# Mutating an antibody Fv against ribosomal protein bS6

The target was bS6, a protein of the small subunit of the bacterial ribosome.

Target sequence: MAGEVRDYEMVYILRPDLDEEGRRAKIAKVQQIIESEEGTVQTTDEWGTRILAYEIDHFREGYYVLVTFALPADRVRKVEERLAMDDALLRYQTVRVSKN

Starting Fv, heavy and light variable domains: VH: EVQLVESGAEVKKPGSSVKVSCKASGDTSSRSDTSWVRQAPGQGLEWMGGIFHFFDKTNYAQKFQGRVTITADESTSTAYMELSSLRSEDTAVYYCARITLYFDREKGEILVLAVWGQGTTVTVSS VL: QSALTQPASVSGSLGQSVTISCTGSSSDIGGGYVVSWYQQHPGKAPNLMIYDDIRASGVSNRFSGSKSGNTASLTISGLQAEDEADYYCSSLDSNNNFVFGGGTKLTVL

Predicted structure:
Amino acid sequence: MAGEVRDYEMVYILRPDLDEEGRRAKIAKVQQIIESEEGTVQTTDEWGTRILAYEIDHFREGYYVLVTFALPADRVRKVEERLAMDDALLRYQTVRVSKN
Amino acid sequence: EVQLVESGAEVKKPGSSVKVSCKASGDTSSRSDTSWVRQAPGQGLEWMGGIFHFFDKTNYAQKFQGRVTITADESTSTAYMELSSLRSEDTAVYYCARITLYFDREKGEILVLAVWGQGTTVTVSS
Amino acid sequence: QSALTQPASVSGSLGQSVTISCTGSSSDIGGGYVVSWYQQHPGKAPNLMIYDDIRASGVSNRFSGSKSGNTASLTISGLQAEDEADYYCSSLDSNNNFVFGGGTKLTVL
């Protein structure tokens, strides 16, 4: 139908070489992207720096952020396409929350 | 929910090759990362190799290096494993399994084989 | 061949607990790589049960995983007949290749 609203969790990983101002800007940008696609951010939980399973662009570490949000299901791909355009995001994955 | 369906059983002669397919269906909104694992009769699981699109890598277990080729066709959500120079010891069930990336607050990235195909029996007759 | 060592078999009676060990090295389990556990019934594909200390979706809380040093353990409490199966541990090694243990046959008496 018209994109049923569902709950999601996304972990995204930022480049570890961002300063605090740059990090704040990227976290805010991810929230703006979700909201511009008719989503609502519920929580943002910064896990901090962790080792990557595989290095990306010579980075062996990344800054992990968990965001939870509600979003029309047909907008998830658009959100991820916009995230893919930002080279400060090393990796991201969105999972639908199936626990009611 | 992702499901993996493998191609049918094969009977091969020594020295030939076999190519097994693994088609993903269900929620396939992103690239599929696939491992291949075999199991000889009465034996344990043996990882052969896998495609890790997350990392732009294809890895092969040392035992199979040079004989196995793992590929994927993202347009059809299908992965393939080809094993050449077959011998009787290659008689086994061949499983595909989706490499799944989970995130954990303490450990960061976790890779597992979360979804498995039904298995393809390959018999190499001497 | 396999870098992960499991006992060939373990057994326990209905309602008891058993622990299956999986011992590796500093290049896999001891290097901080997550250990996963798979259950396989005869004639069936393996099924993911545990990754690290986390149960996969739908897995009974009778199953738990732990790790210390180079050794991971799967503990199954309140044994039931349906728990009789082969159990495999797995980890990534330092080359990011999956490695399986040799498997453990659990018999429920």

The site on bS6 combined strand residues, including V11, I13, D45, W47, R50, Y64, R91 and Q93, with the loop residues L52 to E55 and R60. Antibody residues are marked heavy or light, and all others belong to the target. Numbering runs sequentially along each chain and follows no antibody scheme.

All structures and binding outcomes here were computed, and none was measured. Each trial mutated the best design so far, called the template, and was compared with it.

Trial 1. With heavy E109R applied, predicted binding was greatly reduced. The original glutamate, in CDR-H3, lay against target I13, L52, A53 and Y64, hydrogen-bonded to the A53 backbone and formed a salt bridge with R91. The variant could not be placed reliably, but a positive charge facing target R91 would plausibly turn attraction into repulsion.

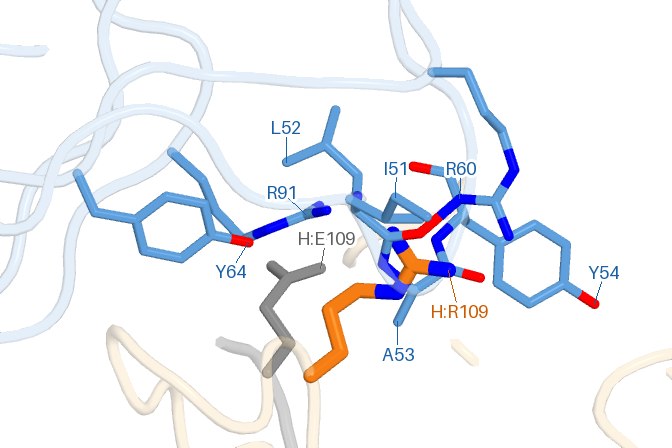
Heavy E109R laid onto the earlier pose near target A53, Y64 and R91, with the old side chain gray, the new one orange and target residues blue. Only one of the repeated predictions is pictured each time, with dashes for its possible hydrogen bonds; some don't hold up in repeat predictions, and the text doesn't count them.

Trial 2. When heavy D104M/E109Y was introduced, the computed verdict was severe impairment. In CDR-H3, heavy D104 had only grazed target W47, whereas heavy E109 had supplied the salt bridge to R91. No dependable binding geometry emerged. Loss of that bridge was the likelier cause, although this trial could not separate the mutations.

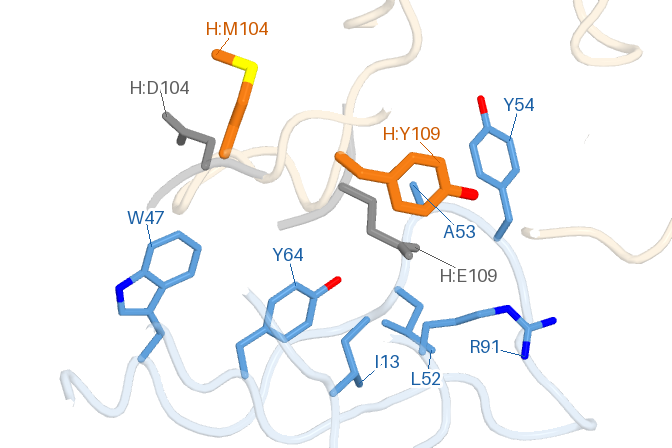
Heavy D104M/E109Y with target I13, W47, Y64 and R91.

Trial 3. Predicted affinity after heavy K57L stood about level with that of the template. The CDR-H2 lysine had rested against target Y54, while leucine found no lasting contact. Elsewhere, heavy F52 met target Y54 and heavy L111 met A53, perhaps offsetting the loss. The template was unchanged.

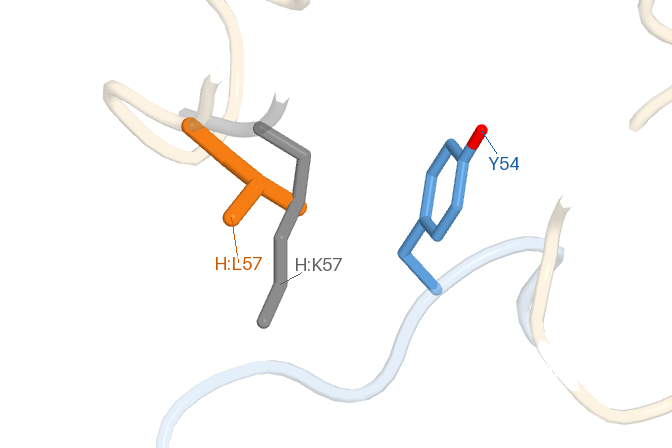
Heavy K57L with target Y54.

Trial 4. The heavy R105K variant brought no clear gain or loss in modelled binding and was not kept. Lysine reproduced what arginine had done in CDR-H3: a salt bridge with target D45, packing against W47 and a backbone hydrogen bond to R50. Either long, positive side chain appeared to serve.

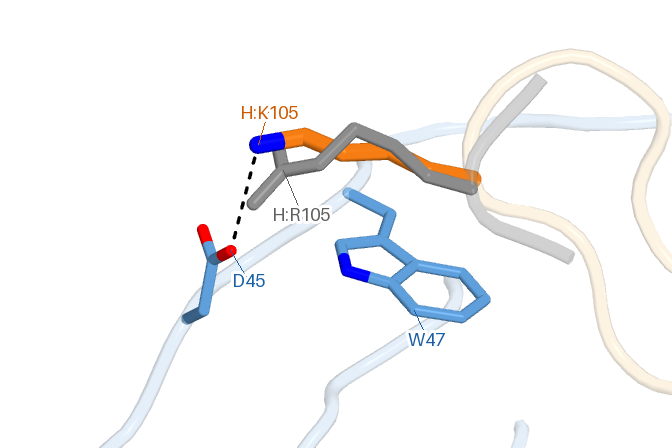
Heavy R105K with target D45 and W47.

Trial 5. With heavy F103D applied, predicted binding was reduced. The CDR-H3 phenylalanine had nestled among target V11, I13, W47, Y64 and Q93. Aspartate retained V11 and W47 and formed a salt bridge with R91, which heavy L101 now also touched. The new charge pair apparently could not repay the loss of a ring on this largely hydrophobic patch.

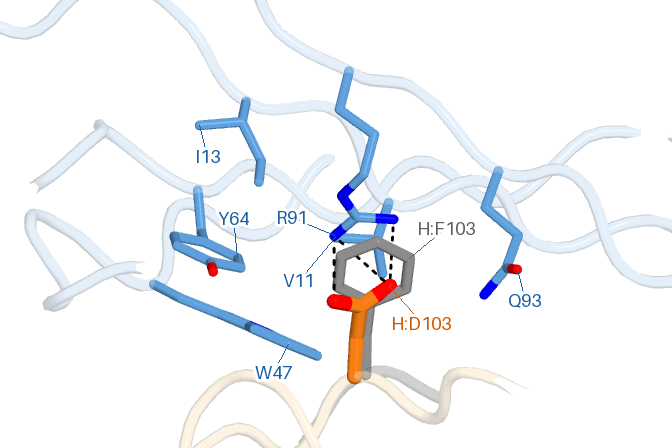
Heavy F103D with target V11, I13, W47, Y64, R91 and Q93.

Trial 6. When heavy L101I was introduced, the predicted verdict was essentially no change, and the template stayed. Both CDR-H3 residues made a backbone hydrogen bond to target Q93, an interaction that need not depend on the side chain. Heavy F54 gained packing against target R91, and light N96 gained hydrogen bonds to A53 and Y54, without evident benefit.

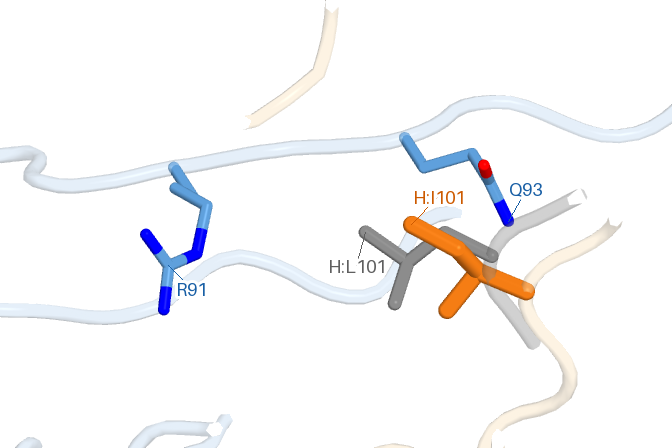
Heavy L101I with target R91 and Q93.

Trial 7. Computed affinity after heavy F103Y stood above that of the template, and the mutation was carried forward. Tyrosine kept the ring against target V11, W47, Y64 and Q93 but no longer touched I13. Heavy L111 gained contact with target A53, as it had in neutral trials. The hydroxyl may have suited the patch's polar edge, but the contacts did not explain the gain.

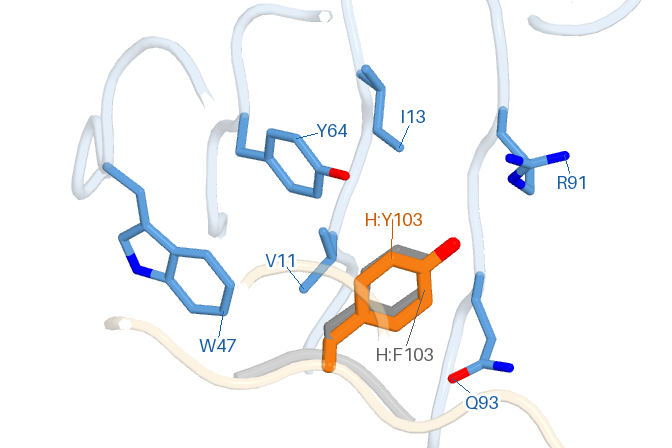
Heavy F103Y with target V11, I13, W47, Y64 and Q93.

Trial 8. The heavy E109K variant was dropped, being predicted to bind far worse. Glutamate had paired with target R91 and bonded to the A53 backbone, and with lysine the complex became uncertain. As with arginine, the reversed charge probably suited neither partner.

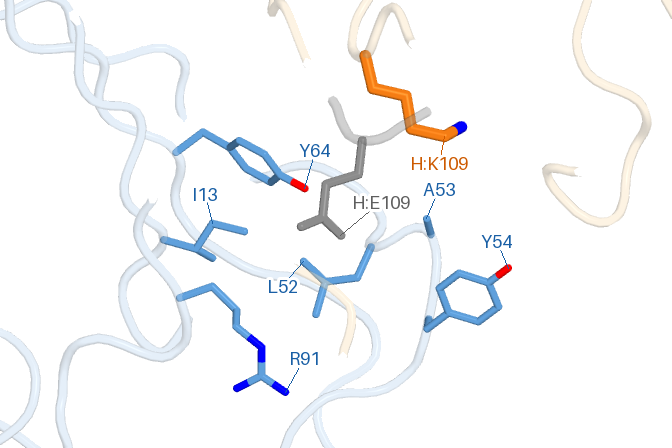
Heavy E109K with target A53, Y64 and R91.

Trial 9. With heavy R105V applied, modelled binding was weakened. Valine still touched target W47 and preserved the backbone hydrogen bond to R50, but the salt bridge to D45 was gone. Since lysine had been tolerated, the missing charge was the likely cost.

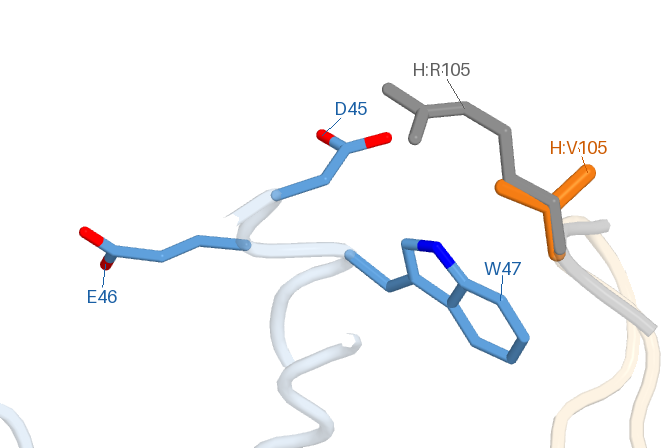
Heavy R105V with target D45, E46 and W47.

Trial 10. When heavy R105I was introduced, the computed verdict was impairment. Like valine, isoleucine held on to target W47 and R50 but could not pair with D45. A somewhat larger hydrophobic group seemed no substitute for a long, charged one.

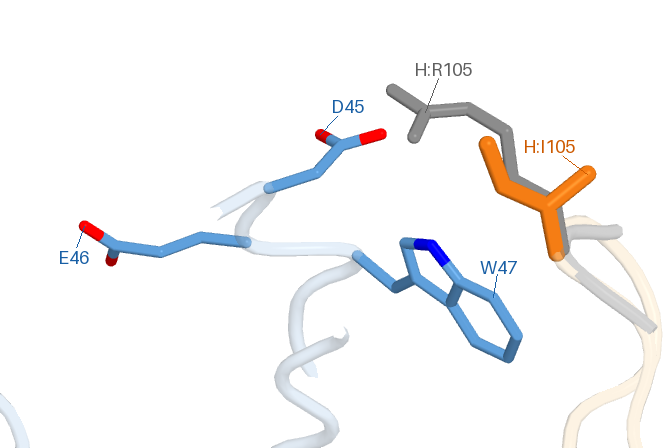
Heavy R105I with target D45, E46 and W47.

Trial 11. Predicted affinity after heavy E109W stood far below that of the template, and the variant had no trustworthy placement. Tryptophan offered ample surface for target I13 and Y64 but no charge for R91. This suggested that the trouble went beyond repulsion, to the loss of glutamate's charge, its fit, or both.

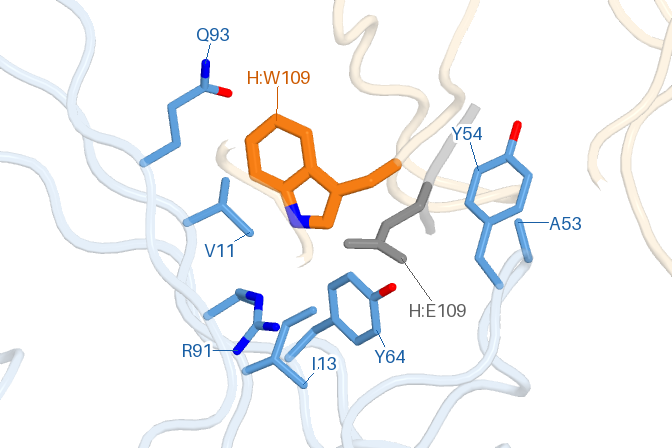
Heavy E109W with target I13, A53, Y64 and R91.

Trial 12. The heavy Y103S variant was discarded, with much weaker computed binding. Serine still reached target V11 and W47 but lost Y64 and Q93, although heavy L101 now leaned against Q93. Together with the aspartate result, this pointed to a need for an aromatic ring that spanned the patch.

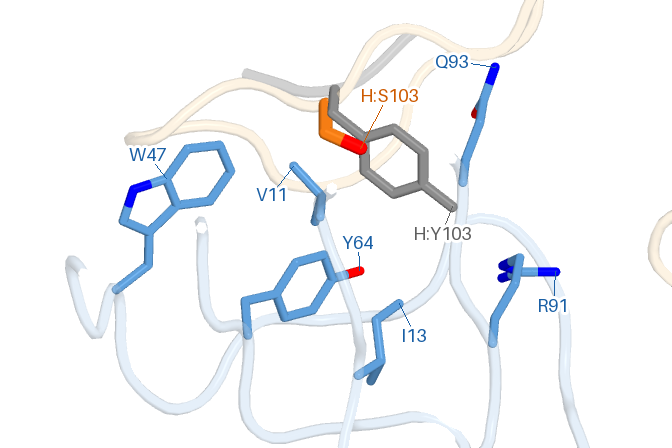
Heavy Y103S with target V11, W47, Y64 and Q93.

Trial 13. With light N96Y/N97Q applied, predicted binding was enhanced, and both CDR-L3 mutations entered the template. Light N96 had by then only brushed target A53. Tyrosine lay along A53, Y54 and E55 and hydrogen-bonded to the E55 backbone and to R60, while light S94 gained a backbone hydrogen bond to R60. Light position 97 made no stable contact before or after. Broader coverage of the loop was a plausible explanation, but neither mutation was tested alone.

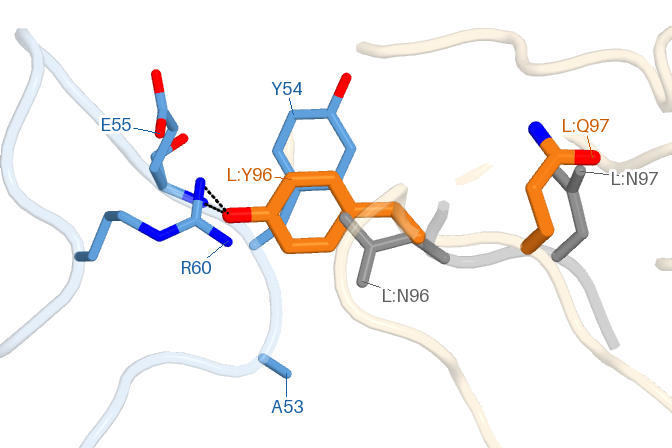
Light N96Y/N97Q with target A53, Y54, E55 and R60.

Trial 14. When light L92R was introduced, the modelled verdict was improvement, and the variant became the template. The CDR-L3 leucine had scarcely reached target A53, whereas arginine hydrogen-bonded to its backbone. The gain probably came from a longer side chain able to donate a hydrogen bond, as no salt bridge appeared.

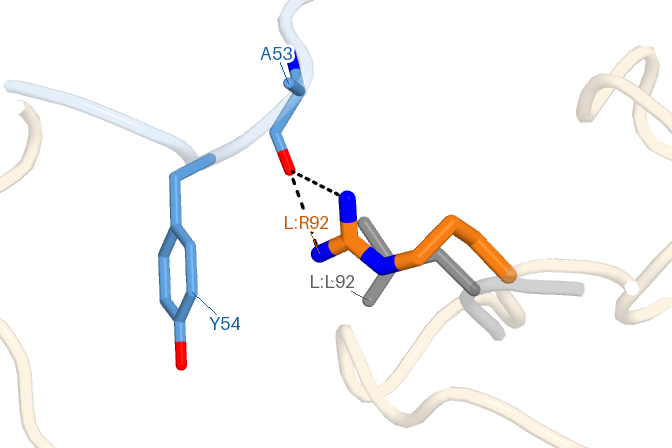
Light L92R with target A53 and Y54.

Trial 15. Expected affinity after heavy F54M stood above that of the template, so methionine was retained. In the template, this CDR-H2 phenylalanine had rested on target R91, yet the more flexible methionine had no persistent partner. The contacts left this improvement unexplained.

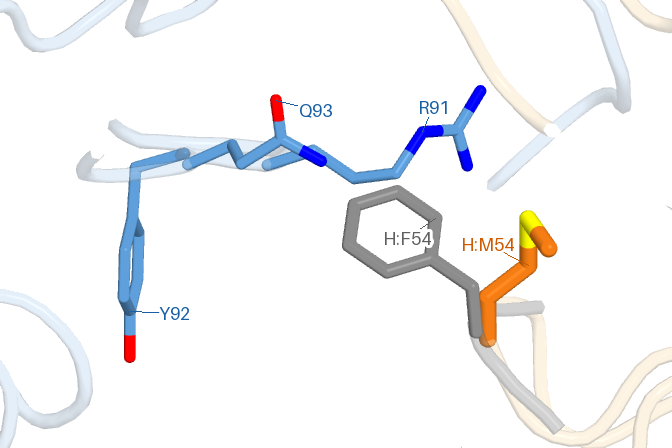
Heavy F54M with target R91, Y92 and Q93.

Trial 16. The heavy K57R variant was set aside because it was predicted to bind worse. Arginine kept both the positive charge and the packing against target Y54, so the contacts gave no reason. Since leucine had been tolerated on an earlier template, the broad guanidinium group may simply have fitted less well.

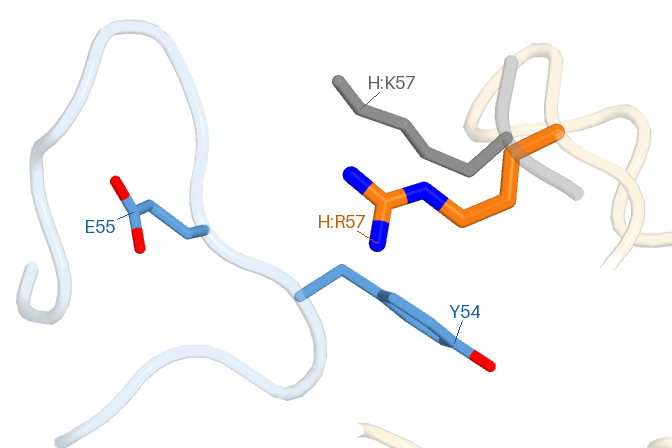
Heavy K57R with target Y54 and E55.

Trial 17. With light Y96H applied, computed binding was sharply reduced. Tyrosine had covered target A53, Y54, E55 and R60 and hydrogen-bonded to R60. Histidine touched Y54 and bonded to the A53 backbone but gave up E55 and R60, and light S94 also lost its bond to R60. The smaller ring apparently could not reach across the loop.

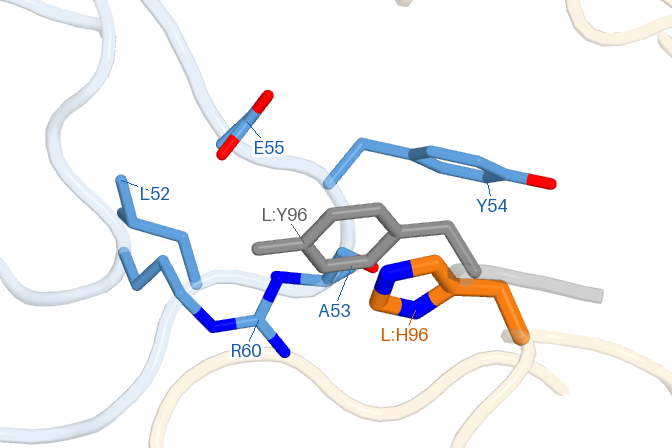
Light Y96H with target A53, Y54, E55 and R60.

Trial 18. When heavy G108K was introduced, the predicted verdict was severe impairment. The CDR-H3 glycine had skimmed target R50 and Y64, and lysine skimmed only R50, but the whole antibody shifted. Heavy S30 and L101 gained hydrogen bonds to target E80 and Q93, respectively, and heavy M54 met R91. Meanwhile, heavy F52 and N59 lost target Y54, and heavy F55 lost A53. Glycine may have permitted a turn that lysine disturbed, drawing CDR-H2 off the target loop.

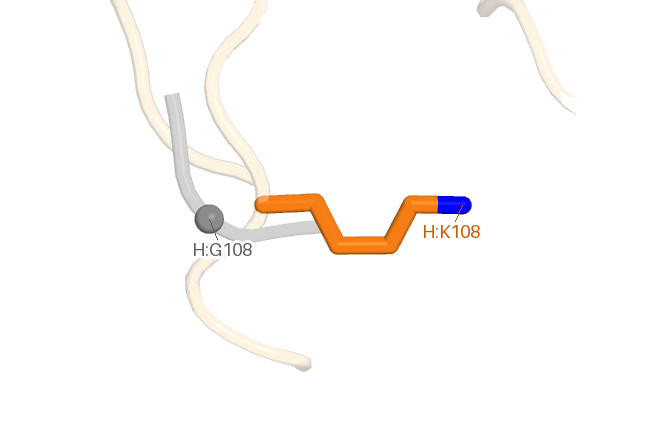
Heavy G108K, with the old antibody laid onto the new pose and no target residue near enough to draw.

The best design was the template from trial 15, carrying heavy F54M/F103Y and light L92R/N96Y/N97Q. It was predicted to bind far better than the starting Fv, and its interface was modelled with confidence.

Final Fv: VH: EVQLVESGAEVKKPGSSVKVSCKASGDTSSRSDTSWVRQAPGQGLEWMGGIFHMFDKTNYAQKFQGRVTITADESTSTAYMELSSLRSEDTAVYYCARITLYYDREKGEILVLAVWGQGTTVTVSS VL: QSALTQPASVSGSLGQSVTISCTGSSSDIGGGYVVSWYQQHPGKAPNLMIYDDIRASGVSNRFSGSKSGNTASLTISGLQAEDEADYYCSSRDSNYQFVFGGGTKLTVL

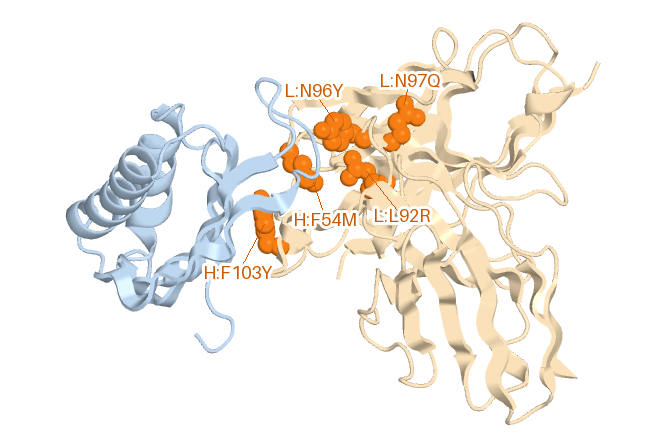
The final complex, with the target pale blue, the antibody pale orange and side chains that differ from the start as orange spheres.

In CDR-H3, the predictions favored glutamate at heavy 109, facing target R91 and the A53 backbone. They also favored an aromatic ring, preferably tyrosine, at heavy 103 over target V11, W47 and Y64, and arginine or lysine at heavy 105 to pair with D45. Along the target loop, they favored tyrosine at light 96, reaching from A53 to R60, and arginine at light 92 for the A53 backbone. In CDR-H2, heavy F52, F55, K57 and N59 gathered around target Y54, and methionine was preferred at heavy 54 for reasons that remained unclear.

The predictions argued against positive or aromatic residues at heavy 109, small polar ones at heavy 103, and branched hydrophobic ones at heavy 105. They also disfavored histidine at light 96, arginine at heavy 57, and lysine in place of heavy G108, a glycine that seemed to matter despite having little contact with the target.